Designing an antibody Fv against SarZ

The target is SarZ, a helix-turn-helix transcriptional regulator. Its site is a mostly helical stretch near the C-terminal end of the sequence shown. Every structure and outcome described here is computed, so anything said about binding is a prediction that has not been measured.

Target sequence: MKDQLQISQQVCFPVYVFAKEIISHYRPLLEELKLTYPQYLVMMVLWEYETQTVNQLGEKLKLDSGTLTPLLKRMEQKDFVSRVRSKVDERSVNISLTEKGKALKNKAACIPNQLMESMEVSTEDLLVLKNIITKILNK

Starting design: VH: EVQLVESGGGLVQPGGSLRLSCAASGLTLSNYFMRWVRQAPGKGLEWVSLITPSGRTYYADSVKGRFIISRHNSKNILYLQMNSLRAEDTAVYFCARDDYLVPLDVWGQGTAVTVSA VL: DIQLTQSPSFLSASVGDRVTITCRASQGREYDFAWYQQKPGRAPKLLIYAASYLQSGVPSRFSGSGSGTVFTLTISSLQPEDFATYYCQQKDKHRLTFGQGTKLEIK

Computed backbone of the complex, before any changes:
Amino acid sequence: MKDQLQISQQVCFPVYVFAKEIISHYRPLLEELKLTYPQYLVMMVLWEYETQTVNQLGEKLKLDSGTLTPLLKRMEQKDFVSRVRSKVDERSVNISLTEKGKALKNKAACIPNQLMESMEVSTEDLLVLKNIITKILNK
Amino acid sequence: EVQLVESGGGLVQPGGSLRLSCAASGLTLSNYFMRWVRQAPGKGLEWVSLITPSGRTYYADSVKGRFIISRHNSKNILYLQMNSLRAEDTAVYFCARDDYLVPLDVWGQGTAVTVSA
Amino acid sequence: DIQLTQSPSFLSASVGDRVTITCRASQGREYDFAWYQQKPGRAPKLLIYAASYLQSGVPSRFSGSGSGTVFTLTISSLQPEDFATYYCQQKDKHRLTFGQGTKLEIK
Repeated sequence: MKDQLQISQQVCFPVYVFAKEIISHYRPLLEELKLTYPQYLVMMVLWEYETQTVNQLGEKLKLDSGTLTPLLKRMEQKDFVSRVRSKVDERSVNISLTEKGKALKNKAACIPNQLMESMEVSTEDLLVLKNIITKILNK
Repeated sequence: EVQLVESGGGLVQPGGSLRLSCAASGLTLSNYFMRWVRQAPGKGLEWVSLITPSGRTYYADSVKGRFIISRHNSKNILYLQMNSLRAEDTAVYFCARDDYLVPLDVWGQGTAVTVSA
Repeated sequence: DIQLTQSPSFLSASVGDRVTITCRASQGREYDFAWYQQKPGRAPKLLIYAASYLQSGVPSRFSGSGSGTVFTLTISSLQPEDFATYYCQQKDKHRLTFGQGTKLEIK
């Protein structure tokens, strides 16, 4: 009888390890920009969409407001973003880039290929993996 | 609008040197893997050299120790310094942009190098 | 080092024909495969990347398939502008290897 509690038999454990591996490869690249990985994700959304509410960021990044609010406060303290209460809905806070946050995009432009340089994973494997994960997450 | 333009090719004697240039517009070279690929007259394509985004360099065995790839980030120019040239180095030399998602999607027009006495 | 063998080395076909070019790698390692078209006196043009993905602006009559050590490029209905030399390409870490090329002539 096969023991389904053996670590070598798990399908989820390799996914967990790979997620940690990705973040570890990002860390030295992001330290040069004074960003953590979650802060980098927020910056990518703002570089694309410019102004977002905390709820909009949460929906795009799959993060709740309890996680985002202290993270955004730290980003505001670093002068990457500004947080301004919405004129239309006082319960809502608009997050937008500062000039420093906009300029950081140029310094970040090398990160995607530098990450791939450091990870040494084939593009074919990553596209297959992305397709599978996206299908699973969009059920 | 993304463009790569090679220059610096010509006729050179065996044992001589040449430096090829690849000027880029509409892209920042240091954001990409950049490569030199050559094609001898009537022959196929041969990879020559790579410079990575971080600046690491790699070479085909046939040119290792004789060729030096480099780039000038502020001028946005890729170089290939070719030393101790041999007849078998006679080729059209292309620079090309490589990316983790879409490889070698932009090529220059090539610059011809002829090595003969 | 990886060797890529294309077959056939040259092919003569008529407008409207379906043609297939095969690229075989000498070793069974996972590699990124791409296909290029090159016309006389011009730089190569990317057709297919990651074995089967069509590059933007390339006509849909071009398709790629395969995995492991064997990959194919297919042109479903040959057009006069398709006469060219075709190269497969494989990436192995930092090295690129190209096939010897397949010259396609239109009858």

Numbering runs sequentially along each chain. Antibody residues are labelled heavy or light, and the residues they contact belong to SarZ. At the start, the heavy chain gathers around target N113 and E117, while the light chain meets the acidic patch at target E124 and D125. Each step is compared with the working design, the best so far.

Step 1 combines heavy S54L/D99V with light D32N. Heavy S54 hydrogen bonds to E117, heavy D99 to N113, and light D32 to T123 and the E124 backbone. The variant ranks far lower, with no reliable placement on the target. Losing polar contacts across the site may be too much at once.

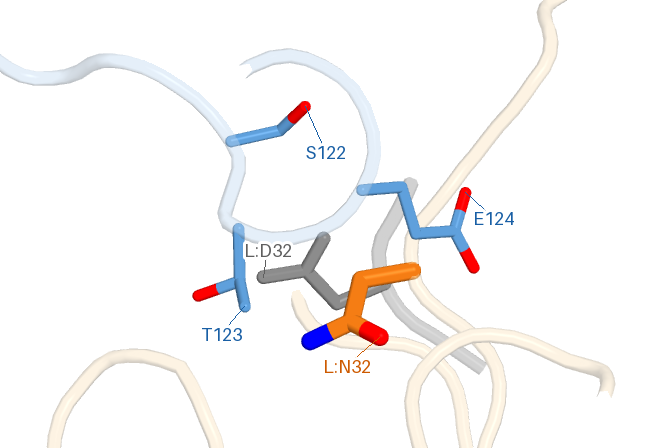
Light D32N overlaid on the working design's pose near target S122, T123 and E124, with the old side chain gray, the new one orange and the target blue. Throughout, dashed lines are the polar contacts of just the one model drawn; the description keeps to bonds found in a majority of the models.

Step 2 pairs heavy Y100V with light F33I. Heavy Y100, in CDR-H3, rests against P112, N113 and M116, and light F33 bonds to E124 through its backbone. This ranks far lower too, and the binding mode becomes uncertain. Valine probably cannot cover the surface the ring does, though the light mutation may contribute.

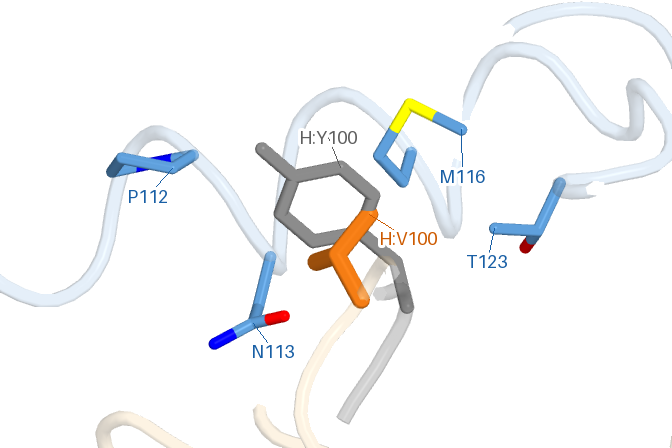
Heavy Y100V with target P112, N113, M116 and T123.

Step 3 is heavy F33Y/S54Y/Y100R with light D32H. Heavy F33 lies against N113 and E117, and the other positions hold the contacts described above. The ranking falls steeply and no dependable complex emerges. With so much of the interface altered, the cause cannot be isolated.

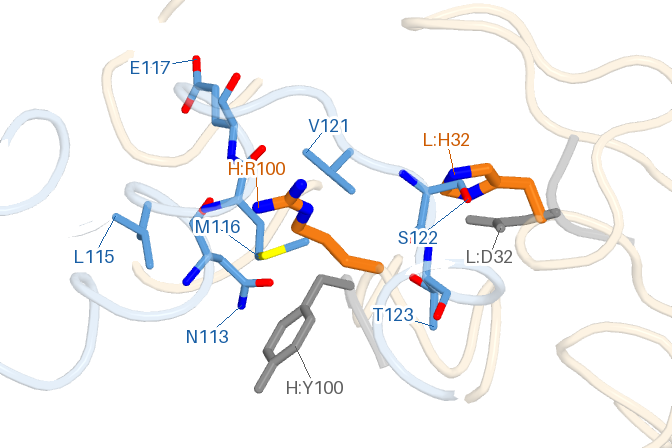
Heavy Y100R and light D32H overlaid on the working design's pose near target N113, M116, E117 and T123.

Step 4 tries heavy S54T, at the serine bonded to E117, and light A51D, at an alanine that grazes E124. The result ranks about level, and the working design stays. Threonine keeps the hydroxyl and the bonds to E117 and adds contact with Q114. The new aspartate sits near the like-charged E124, which may offset any gain.

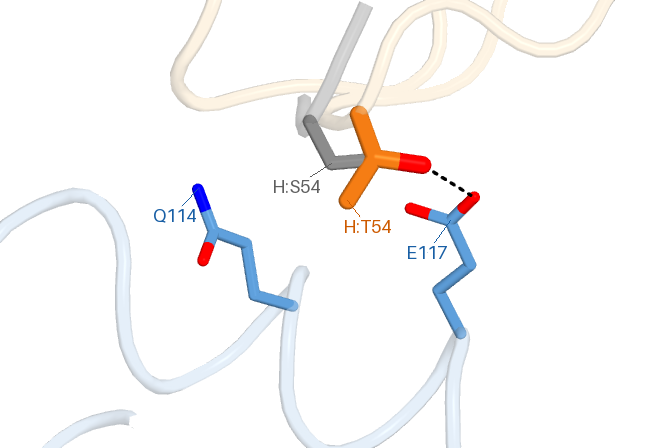
Heavy S54T with target Q114 and E117.

In step 5, heavy S54R/Y100N and light D32N replace the serine at E117, the ring on M116 and the aspartate at T123. The variant ranks lower. Heavy R54 lies along Q114 and E117 without forming a salt bridge, and both asparagines only skim the target. Lost packing and hydrogen bonds are the likely cost.

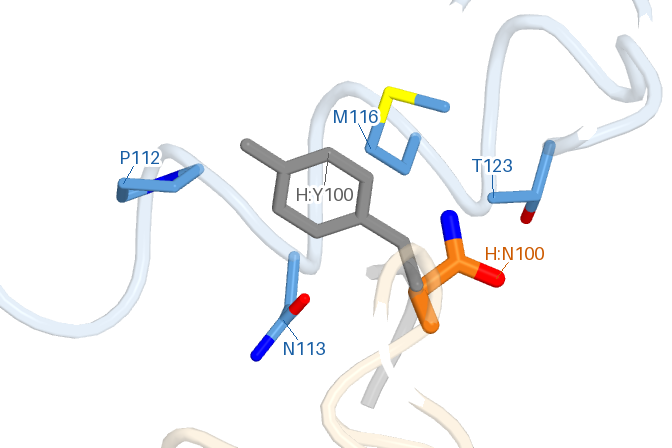
Heavy Y100N with target P112, N113, M116 and T123.

Step 6 makes heavy D99A/Y100H/L101S and light D32G. The CDR-H3 residues contact N113, M116 and L127 in turn, and the light aspartate holds T123. It ranks far lower, without a trustworthy pose. Smaller side chains throughout plausibly leave too little to grip the site.

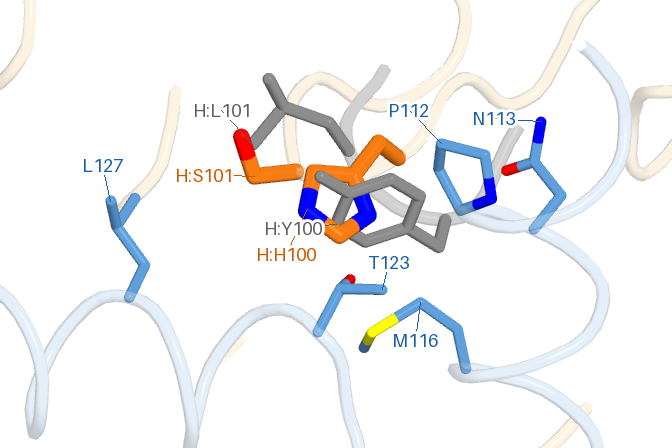
Heavy Y100H/L101S with target P112, N113, M116, T123 and L127.

Step 7 is light D32S/Y53W. The aspartate contacts S122 through E124, and the tyrosine leans on L127. The ranking hardly moves, and neither mutation is kept. Light S32 holds only a backbone bond to E124, and light W53 makes no lasting contact. Relief of the repulsion with E124 and a new salt bridge from heavy R56 to E120 may compensate.

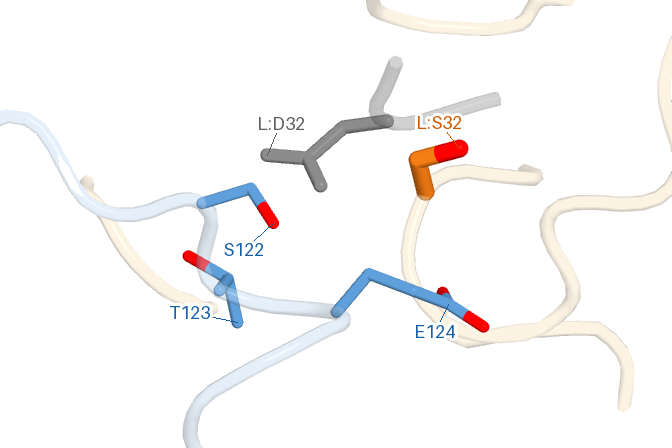
Light D32S with target S122, T123 and E124.

Step 8 brings heavy L29V/S54F and light Y31D. Heavy L29 has no stable target contact, heavy S54 bonds to E117, and light Y31 brushes E124. This variant ranks higher and becomes the working design. Heavy F54 keeps the backbone bond to E117 and spreads over target L29, Q114 and E117, while heavy R56 gains a salt bridge to E117. The other mutated residues make little or no contact, so the ring's added packing is a plausible explanation, though it is not tested alone.

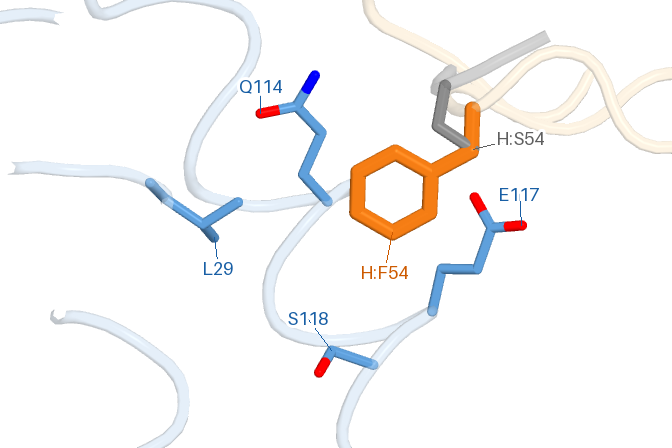
Heavy S54F with target L29, Q114, E117 and S118.

Step 9 combines heavy Y32T/P53Q with light Y49F/Y53R. Heavy Y32 is at the edge of N113, and heavy P53 sits against N113 and Q114. Both light tyrosines, one in the framework, touch L127, and light Y53 also bonds to N131. The design ranks much lower and cannot be placed with confidence. Losing the rigid proline may loosen CDR-H2, and arginine may cover L127 poorly.

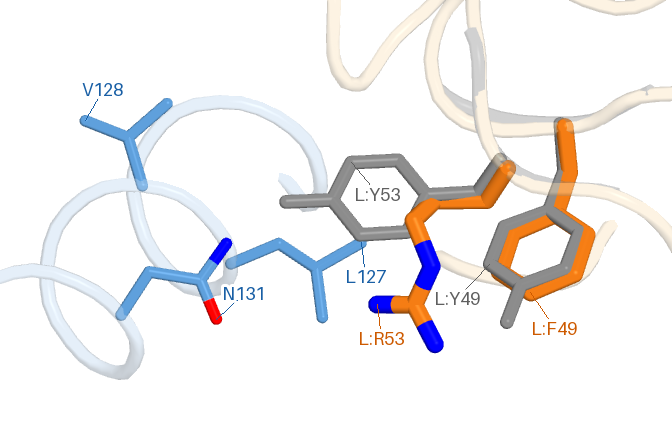
Light Y49F/Y53R overlaid on the working design's pose near target L127, V128 and N131.

Step 10 changes the same heavy residues beside N113 with Y32H/P53T, and adds light A51W at the fringe of E124. Again the ranking is far lower and the pose unresolved. This fits a need for the proline, but heavy Y32 changes in both steps, and the bulky tryptophan could also interfere.

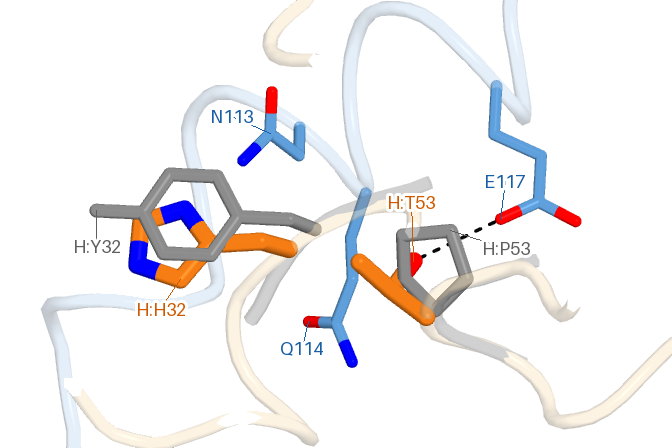
Heavy Y32H/P53T with target N113, Q114 and E117.

Step 11 is heavy F33Y/Y100R/L101A. In the working design, heavy F33 covers N113 and E117, heavy Y100 meets M116 and the V121 backbone, and heavy L101 touches T123 and L126. The variant ranks far lower, with no settled binding mode. A charged arginine and a short alanine probably suit this largely nonpolar surface badly.

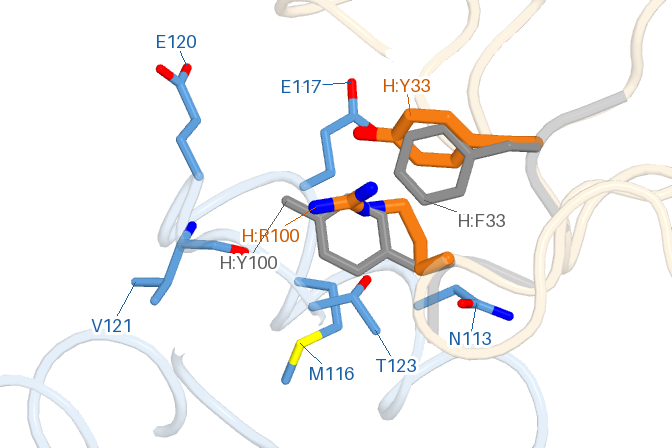
Heavy F33Y/Y100R overlaid on the working design's pose near target N113, M116, E117 and V121.

Step 12, heavy Y32N/F33M/D99N/Y100G, alters the residues around N113 along with the ring on M116. It ranks far below the working design and yields no credible pose. Stripping the aromatic rings from CDR-H1 and CDR-H3 together likely removes much of the packing surface.

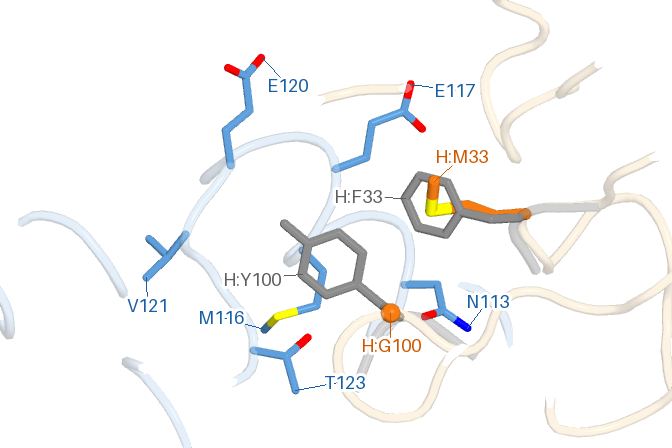
Heavy F33M/Y100G overlaid on the working design's pose near target N113, M116, E117 and V121.

Step 13 joins heavy D98N to light E30I/D31R/K91R. Heavy D98 and light K91 have no consistent target contact, light E30 bonds to S122 through its backbone, and light D31 skims S122 and E124. The combination ranks higher and is carried forward. Light R31 lies against S122 and forms a salt bridge with D125, while the other new residues touch only faintly. Removing acidic side chains and adding a positive one probably suits this negative patch, though no single mutation can take the credit.

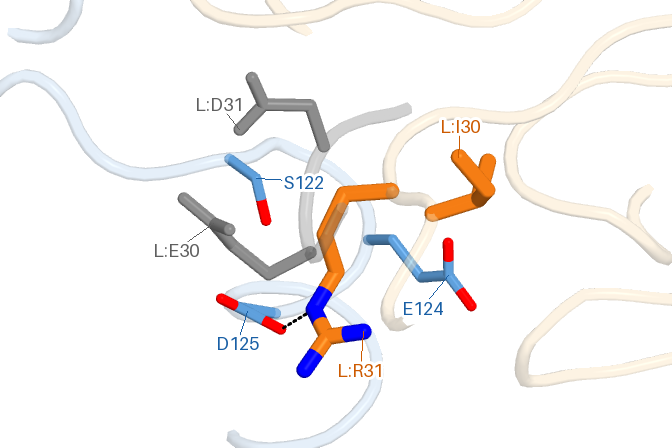
Light E30I/D31R with target S122, E124 and D125.

Step 14 tests heavy F54S with light R31Y/R95P. Heavy F54 covers target L29, Q114 and E117, light R31 pairs with D125, and light R95 has no regular contact. The ranking drops far lower, and the placement is unreliable. The ring's packing and the salt bridge may both be missed. However, the starting design binds in the prediction with that same serine and tyrosine, so a proline distorting CDR-L3 is also a suspect.

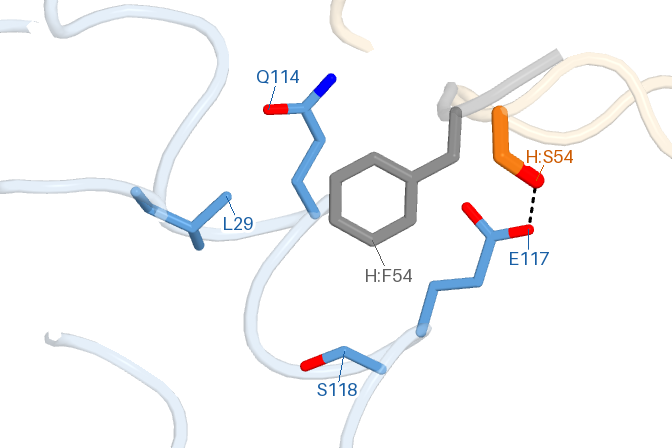
Heavy F54S with target L29, Q114, E117 and S118.

Step 15 makes heavy F33V/D99F/L101V and light Y53W. Heavy F33 rests on N113 and E117, heavy D99 bonds to N113, and the other residues contact L127. It ranks lower. Heavy V33 and F99 only graze the target, heavy V101 shifts to T123, and light W53 reaches L127 and N131. Heavy T52 and F54 lose their bonds to E117, suggesting that the hold on this helix has slipped.

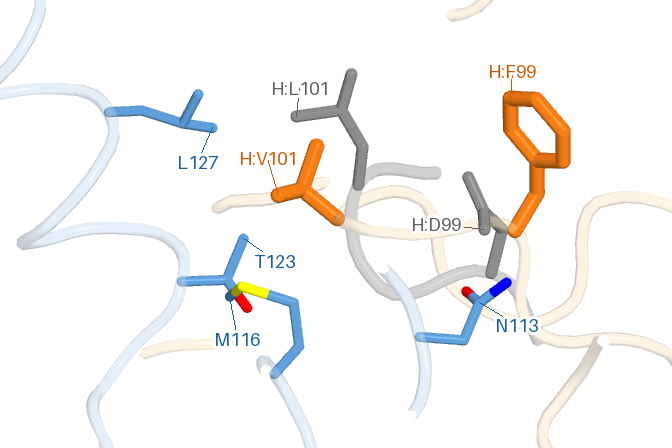
Heavy D99F/L101V with target N113, M116, T123 and L127.

Step 16 is heavy R56H/D99G, replacing a salt bridge to E117 and a hydrogen bond to N113. The variant ranks higher and takes over as the working design. Heavy H56 hydrogen bonds to E117, heavy G99 hardly reaches N113, and light D32 regains a bond to T123, while heavy Y100 loses several contacts. These changes do not explain the gain, although glycine might let CDR-H3 settle more comfortably.

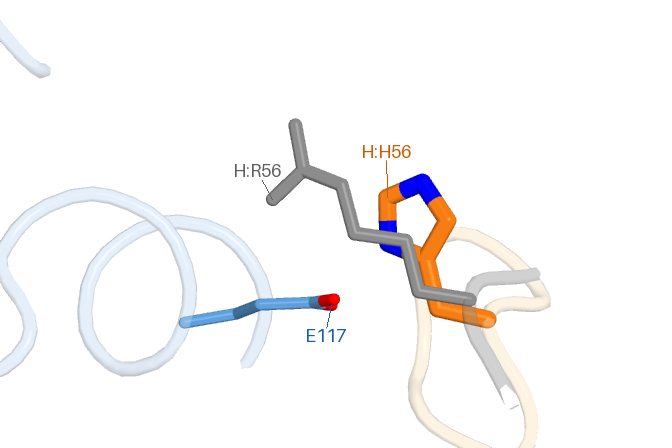
Heavy R56H with target E117.

That design is the best overall. It carries heavy L29V/S54F/R56H/D98N/D99G and light E30I/Y31R/K91R, ranks far higher than the start, and has a confidently predicted interface.

Final design: VH: EVQLVESGGGLVQPGGSLRLSCAASGLTVSNYFMRWVRQAPGKGLEWVSLITPFGHTYYADSVKGRFIISRHNSKNILYLQMNSLRAEDTAVYFCARNGYLVPLDVWGQGTAVTVSA VL: DIQLTQSPSFLSASVGDRVTITCRASQGRIRDFAWYQQKPGRAPKLLIYAASYLQSGVPSRFSGSGSGTVFTLTISSLQPEDFATYYCQQRDKHRLTFGQGTKLEIK

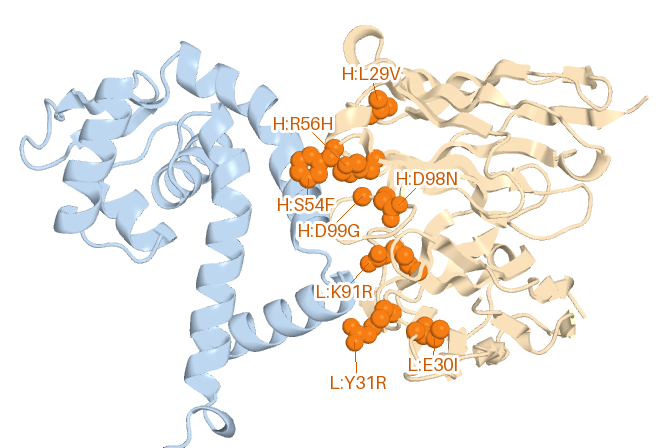
The final complex, with the target pale blue, the antibody pale orange and side chains that differ from the start as orange spheres.

The predictions favor broad packing on the helix from target A109 to E117. Heavy N31, F33 and P53 line it, and a phenylalanine at heavy 54 extends the contact to target L29. Target E117 is well served by hydrogen bond donors at heavy 52 and 56, with no salt bridge required. The nonpolar surface at P112, M116 and L127 suits an aromatic heavy Y100, a hydrophobic heavy L101 and the rings of light Y49 and Y53. Heavy 99 can be glycine and need not bond to N113.

At the acidic patch, the predictions favor arginine at light 31 facing D125 and an uncharged residue at light 30. Light D32 supplies hydrogen bonds around T123, although serine appears tolerable there. They argue against adding negative charge near this patch and against replacing heavy F33, P53, Y100 or L101. Every variant that replaces one of those residues ranks lower, but always with other mutations present, so their individual importance remains an inference.